# Fitting a minibinder to a Corallococcus DUF1440 protein

A tryptophan on a helix rich in arginines was the landmark of this site on a DUF1440 domain-containing protein from Corallococcus. Beside it ran a helix of mostly aliphatic side chains, and the binder, an 88-residue miniprotein, was modelled against both. All structures and binding effects here were computed, and none was observed in an experiment.

Target sequence: MASRFVNACIAGTLGGLALRVLISVRNASLGKPPPYAARFIAQRLMGRVLRRELTPEEARRWAWALRFGYSPMLAVAWSLAGPAEERWSLVPRGLLLGLGVLAFEHLAFPVFKATEARSTWTPQEHAWLVAQTALYGVVTEASIRALTPRSSRWVRARESLRRPSWA

Starting binder: SKFMDKLGKLAKKIMDDPDSVTDEDFEDLIDQFAEENDLDTKKLRKKFKLVVKFNAEVAGKYEDDKLTMLEQVLFLLLAEYVAKKAAQ

In silico complex, binder last:
Amino acid sequence: MASRFVNACIAGTLGGLALRVLISVRNASLGKPPPYAARFIAQRLMGRVLRRELTPEEARRWAWALRFGYSPMLAVAWSLAGPAEERWSLVPRGLLLGLGVLAFEHLAFPVFKATEARSTWTPQEHAWLVAQTALYGVVTEASIRALTPRSSRWVRARESLRRPSWA
Amino acid sequence: SKFMDKLGKLAKKIMDDPDSVTDEDFEDLIDQFAEENDLDTKKLRKKFKLVVKFNAEVAGKYEDDKLTMLEQVLFLLLAEYVAKKAAQ
């Protein structure tokens, strides 16, 4: 029996992989990396943590860790923080997750100086990021629902409504 | 698990020597995942042929072409896994 944590990790990984497929389509179209590419973020963050400039190879290896670690972490946080609301349909709830991720990144990128200033991004880069976070949210939510047995979702939803004091 | 071992070895191969990575490496990974999760191996291999065709058309437009292929293969595998669970 898979735990809630494991199901969230699988769902977030699948959502992240969907996002990565969309980035590959963007890259084929535009021929250049996005300003939020994982290797650029890794260079800025890990260079700061290690207090030195990463070599290109080091940045590539840390980018792998970021690519595969970030998406399941976000899904775990979503699973822990939000109730499984049966009244919301899949698409609106998935888009809410995507909006939350987008909002978090709009705060986190400048706070941690993880990317170049957003004022330097083209409108196309902003549009691609919105599309990517929306896709992540919808695929992740769909995967959580698919991995959660229907009876289990009903029981947890009813327990959330009946026992809110411990939440 | 044998899938996780194969995945780790392939990932290391992609990181260390991407030019040595072949389509058969990915097909072996697909076969192992399908065996462990009772999925249709022929269906997944057909979808992998689409991945190969897509990447042949866009080769050299990305850094880490082999990593991109791995991500696309993992997407196919996990999508099929989740789809099977949804049908249960």
């Amino acid at each position: 029996m898979a735990s809630r944590f494991v199901n969230a990790c699988i769902a977030g990984t699948l959502g992240g992989l969907a996002l990565r497929v969309l980035i590959s389509v963007r890259n084929a179209s535009l021929g250049k990396p996005p300003p939020y590419a994982a290797r650029f973020i890794a260079q800025r963050l890990m260079g700061r943590v290690l207090r030195r400039e990463l070599t290109p190879e080091e940045a590539r290896r840390w980018a792998w860790a970021l690519r595969f670690g970030y998406s399941p972490m976000l899904a775990v946080a979503w699973s822990l923080a939000g109730p499984a609301e049966e009244r919301w349909s899949l698409v609106p709830r998935g888009l809410l997750l995507g909006l939350g991720v987008l909002a978090f990144e709009h705060l986190a990128f400048p706070v941690f100086k993880a990317t170049e200033a957003r004022s330097t991004w083209t409108p196309q880069e902003h549009a691609w990021l919105v599309a990517q976070t929306a896709l992540y949210g919808v695929v992740t939510e769909a995967s959580i629902r698919a991995l959660t047995p229907r009876s289990s979702r009903w029981v947890r939803a009813r327990e959330s409504l009946r026992r809110p004091s411990w939440a | 698990s044998k899938f996780m071992d194969k995945l780790g070895k392939l990932a290391k191969k992609i990181m260390d020597d991407p030019d040595s990575v072949t389509d058969e490496d990915f097909e072996d990974l697909i076969d192992q995942f399908a065996e462990e999760n009772d999925l249709d191996t022929k269906k997944l291999r057909k979808k992998f042929k689409l991945v190969v065709k897509f990447n042949a058309e866009v080769a050299g437009k990305y850094e880490d072409d082999k990593l991109t292929m791995l991500e696309q293969v993992l997407f196919l595998l996990l999508a099929e896994y989740v789809a099977k669970k949804a049908a249960q």

In the starting model, binder helix 1 rested on the target's W64, while binder helix 4 ran from the target's R20 and R67, along L17 and L14, to L147. Each round mutated the parent sequence, meaning the best design up to that point, and was compared with it. All mutations were in the binder.

## The C-terminal end of helix 4

Round 1 tried V82Q, which was predicted to weaken binding greatly. The valine had nestled against the target's L14, S143 and L147, whereas glutamine only grazed L14. Binder L78, K85 and A86 also lost their contacts, despite a new hydrogen bond from binder Q72 to target S24. A polar amide probably suited this largely greasy spot poorly.

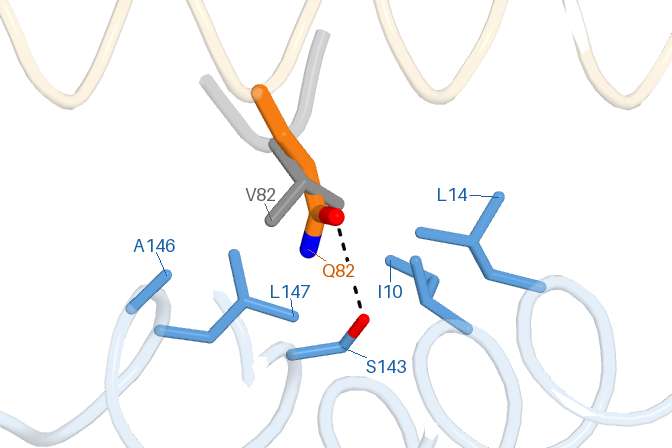
V82Q near target L14, S143 and L147, with the old side chain in gray, the new one in orange and target residues in blue. Each close-up shows one of several predicted models, with close polar atoms joined by dashes; only those that persist from model to model count as bonds in the text.

With V82I in round 2, the binder was predicted to bind more weakly. Isoleucine kept the valine's partners and added target I10, but binder V58 came away from target A28, and binder F75 from target V21. Even one extra carbon may have disturbed the fit farther along the interface.

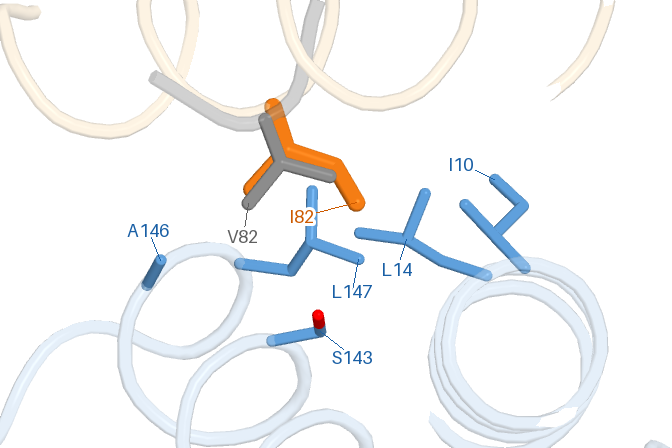
V82I among target I10, L14, S143 and L147.

## The arginines and the hydrophobic strip

Round 3 combined D16A and E71Q, and the result was much less likely to bind, by the model. On helix 1, alanine gave up the salt bridge to target R61. On helix 4, glutamine stayed against target L17 and hydrogen-bonded to R20, but a neutral amide could not replace the glutamate's salt bridges to R20 and R67. Losing charge pairs was a plausible cause, though neither mutation was tested alone.

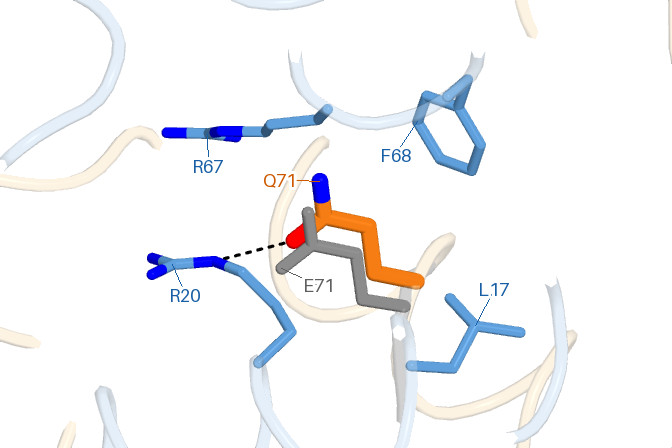
E71Q beside target L17, R20, R67 and F68.

F75S and A86L, paired in round 4, were predicted to weaken binding severely. The model could not place the binder reliably, so the new contacts were unknown. Binder F75 had covered target L14, L17, A18 and V21, a surface far too broad for serine, and A86 had met target A146. Either the missing ring or the bulkier leucine could have been responsible.

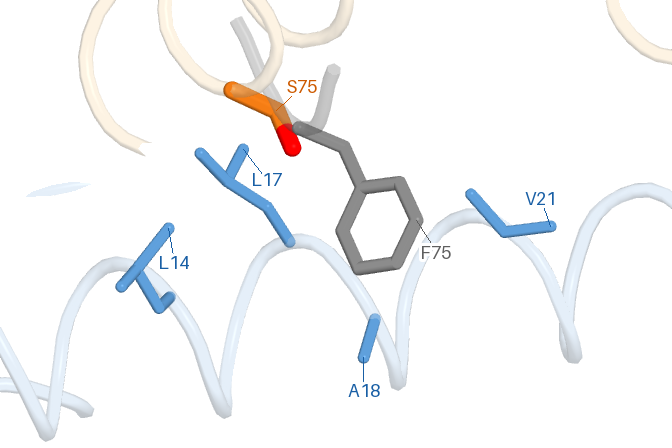
F75S with target L14, L17, A18 and V21.

Round 5 introduced L78R, and predicted binding was far weaker. Leucine had leaned on target T13, and with arginine no dependable arrangement of the complex emerged. A charge next to the target's L14 and L17 would probably have been costly to shield from water.

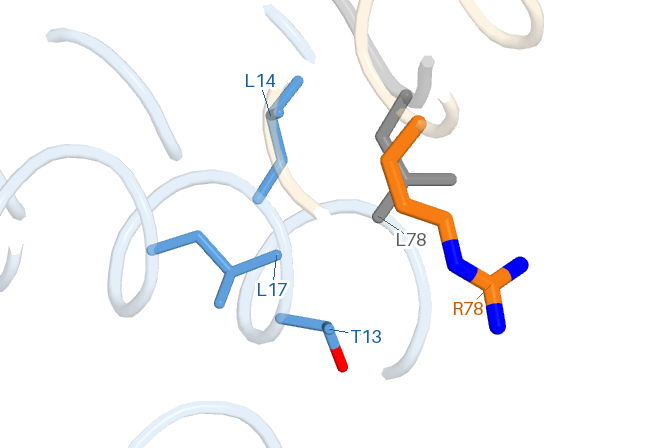
L78R near target T13, L14 and L17.

V82W, in round 6, left the binder much less likely to bind, by the model. No trustworthy placement was found with an indole where valine had fitted between target L14, S143 and L147. Together with the glutamine and isoleucine results, this suggested room for only a small nonpolar side chain.

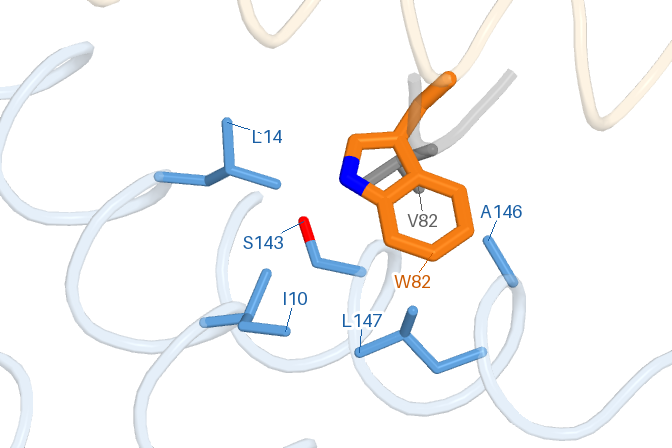
V82W with target I10, L14, S143, A146 and L147.

In round 7, A86P was predicted to bind far more weakly. Alanine had sat against target A146, which proline hardly reached, and binder F75 lost touch with target V21. Proline lacks the backbone NH used in helical hydrogen bonding, so it may have distorted the end of helix 4.

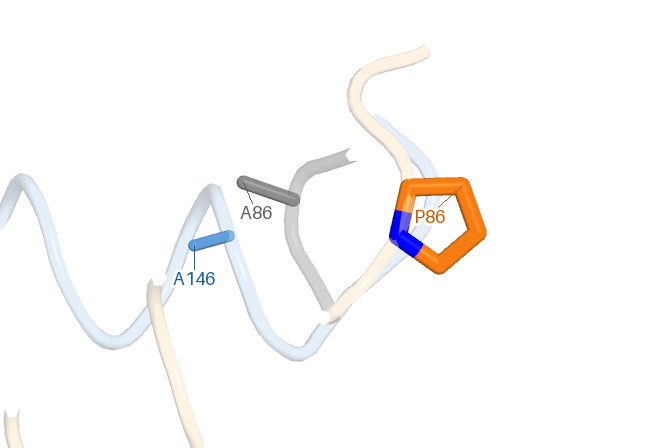
A86P next to target A146.

The charge reversal K85E in round 8 was predicted to weaken binding. Lysine and glutamate both lay against target L147, so the contacts offered no explanation for the decline.

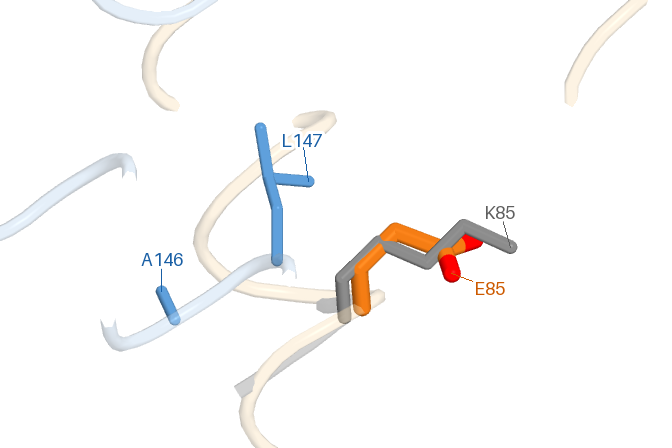
K85E beside target A146 and L147.

Round 9 brought M15I with E71F, a pair predicted to weaken binding sharply. The model gave no reliable complex. Binder M15 had lain against target R61 and W64, with a backbone hydrogen bond to R60, and E71 had paired with target R20 and R67. Phenylalanine could not balance those arginines, which fitted round 3, but the branched isoleucine might also have contributed. The starting design was still the parent sequence.

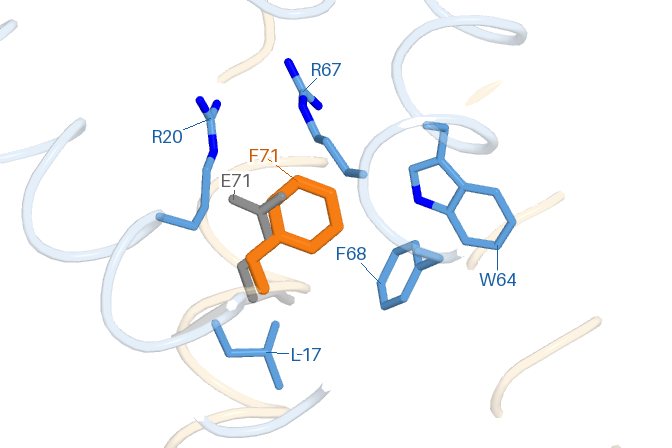
E71F among target L17, R20, W64, R67 and F68.

## Helix 3, the loop and the face of helix 4

In round 10, A59G with A79S was predicted to bind more tightly. Position 59 on helix 3 had made no consistent contact as alanine, but as glycine it formed a backbone hydrogen bond to target S24. Removing the methyl group perhaps let the backbone approach more closely. Position 79 only brushed target L14 as either alanine or serine. The gain could not be assigned to one mutation, and both were carried into the new parent sequence.

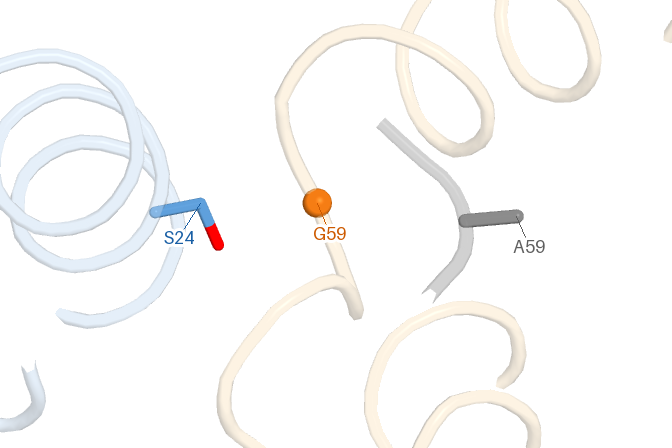
A59G near target S24, with the old binder laid onto the new pose.

L78M in round 11 left predicted binding essentially unchanged. Methionine kept the contact with target T13 and extended to I10, while binder D16 came close to the like-charged target E57. Unlike arginine, a flexible nonpolar side chain seemed acceptable here, but the parent sequence kept its leucine.

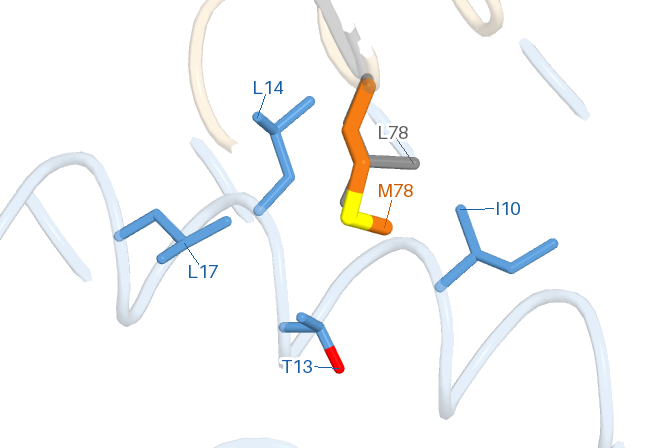
L78M with target I10, T13, L14 and L17.

Round 12 tested Y62E, which was about as likely to bind as the parent sequence, by the model. This loop tyrosine had rested on target N27, G31 and K32, whereas glutamate formed a salt bridge with R39. Meanwhile, binder E63 lost the salt bridges to target R20 and R67 that it made in the parent sequence, and binder V58 left target A28. Gains and losses may have cancelled, and the mutation was not kept.

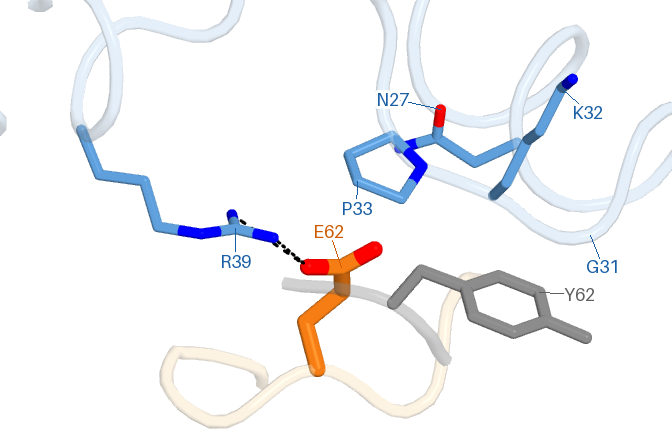
Y62E near target N27, G31, K32 and R39.

G59S and L74V together made no appreciable difference to predicted binding in round 13. Serine still hydrogen-bonded to target S24, and valine still reached target L17, as leucine had. Some surrounding contacts rearranged, with binder I14 leaving target R60 and W64. Preserving the local interactions was apparently enough, but neither mutation was adopted.

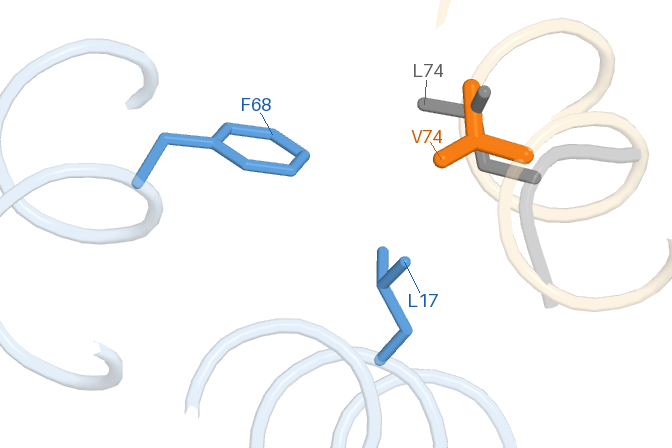
L74V beside target L17 and F68.

Round 14 paired E63F with Y81I, and the model rated the binder far less likely to bind. Phenylalanine settled against target N27 and P33, giving up the glutamate's hydrogen bond to N27 and salt bridges to R20 and R67. On helix 4, isoleucine lost the tyrosine's faint contact with target I10 and L147. The lost charge was a tempting explanation, but those salt bridges had also vanished in round 12 without a net penalty, so the cause remained open.

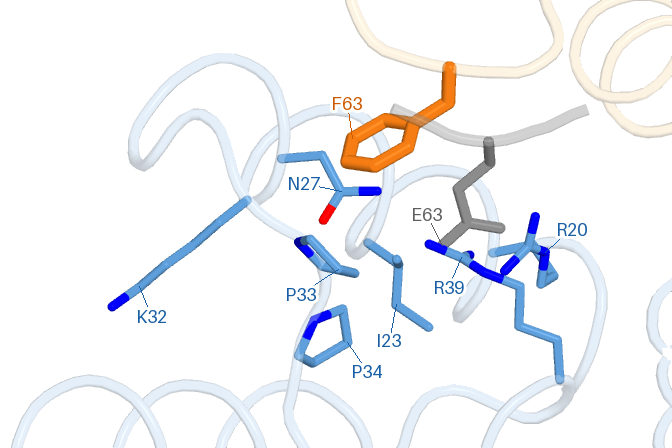
E63F among target R20, N27, P33 and R39.

With Y62N in round 15, predicted binding held level. Asparagine left the tyrosine's partners and only skimmed target R39. The binder shifted, gaining contacts with target V25, N27 and R39 through other residues, while helix 1 lost some with R60 and W64. As with glutamate, the ring seemed dispensable, though the parent sequence retained it.

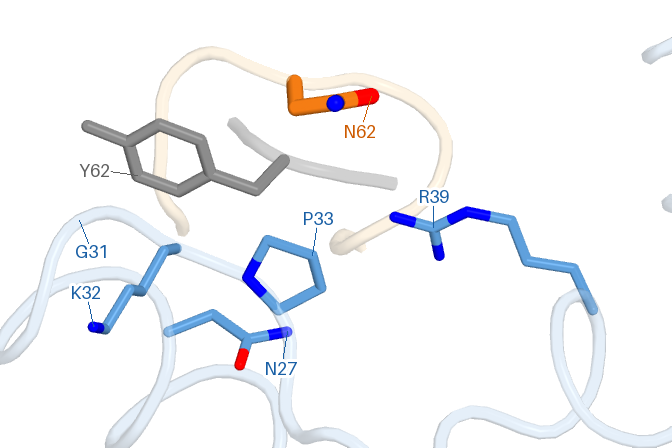
Y62N near target N27, G31, K32 and R39.

## Around the target's W64 and F68

M15Q, in round 16, was predicted to strengthen binding. Glutamine stayed against target W64 but dropped the methionine's contact with R61 and its backbone hydrogen bond to R60. Binder I14 also lost its hydrogen bond to R60, binder D16 approached the like-charged target E57, and binder V58 gained contact with target S24. These contacts did not readily explain the improvement, although an amide may have suited this charged neighborhood. The variant became the parent sequence.

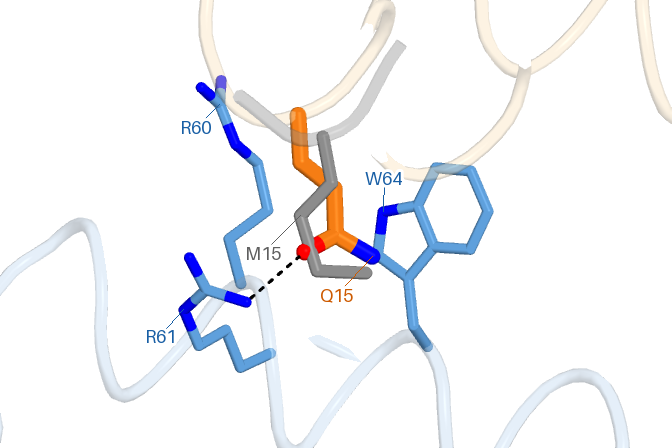
M15Q beside target R60, R61 and W64.

Round 17 combined L74I and K85F, which were predicted to weaken binding considerably. Isoleucine kept target L17 and added F68, and phenylalanine lay against L147 as lysine had. However, binder V82 lost target S143, and binder V58 lost target S24. The new shapes may have unsettled the fit, but their effects could not be separated, and neither was kept.

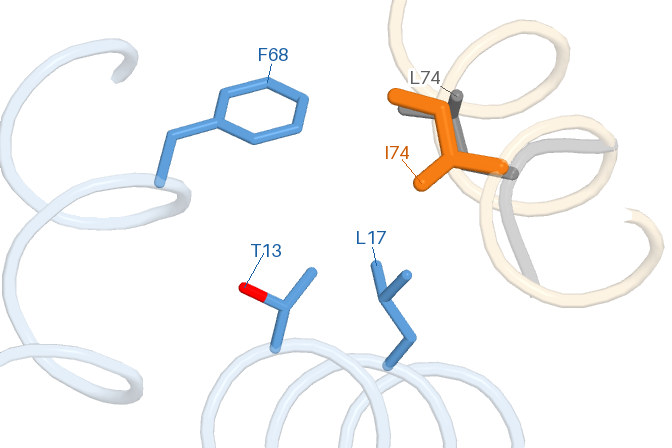
L74I with target T13, L17 and F68.

## What the target wanted from a binder

The best design came from round 16 and carried M15Q, A59G and A79S. It was predicted to bind more tightly than the starting design, and its interface was modelled with confidence.

Final binder: SKFMDKLGKLAKKIQDDPDSVTDEDFEDLIDQFAEENDLDTKKLRKKFKLVVKFNAEVGGKYEDDKLTMLEQVLFLLLSEYVAKKAAQ

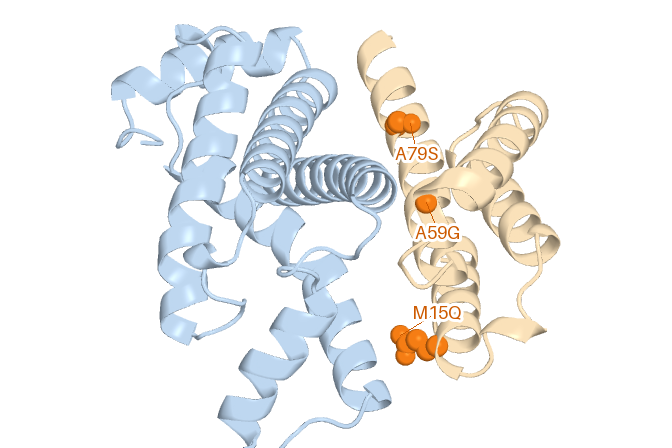
The whole final complex, with the target in pale blue, the binder in pale orange and side chains that differ from the start as orange spheres.

The predictions favored a closely fitted, mostly nonpolar face on binder helix 4. That meant valine at 82 against target L14, S143 and L147, leucine or methionine at 78, and alanine at 86. The broad ring of F75 and an aliphatic residue at 74 covered target L17, although these positions were only varied in pairs. Lysine at 85 did better than glutamate.

Facing target R20 and R67, the predictions favored keeping binder E71 and E63, again on evidence from double mutants. Target W64 was covered by binder A11, I14, L67, L70 and position 15, where glutamine was preferred to methionine. A small residue at 59 able to hydrogen-bond to target S24 appeared compatible, and loop position 62 accepted tyrosine, glutamate or asparagine.

The clearest things to avoid, by the model, were extra bulk or polarity at 82, arginine at 78 and proline at 86.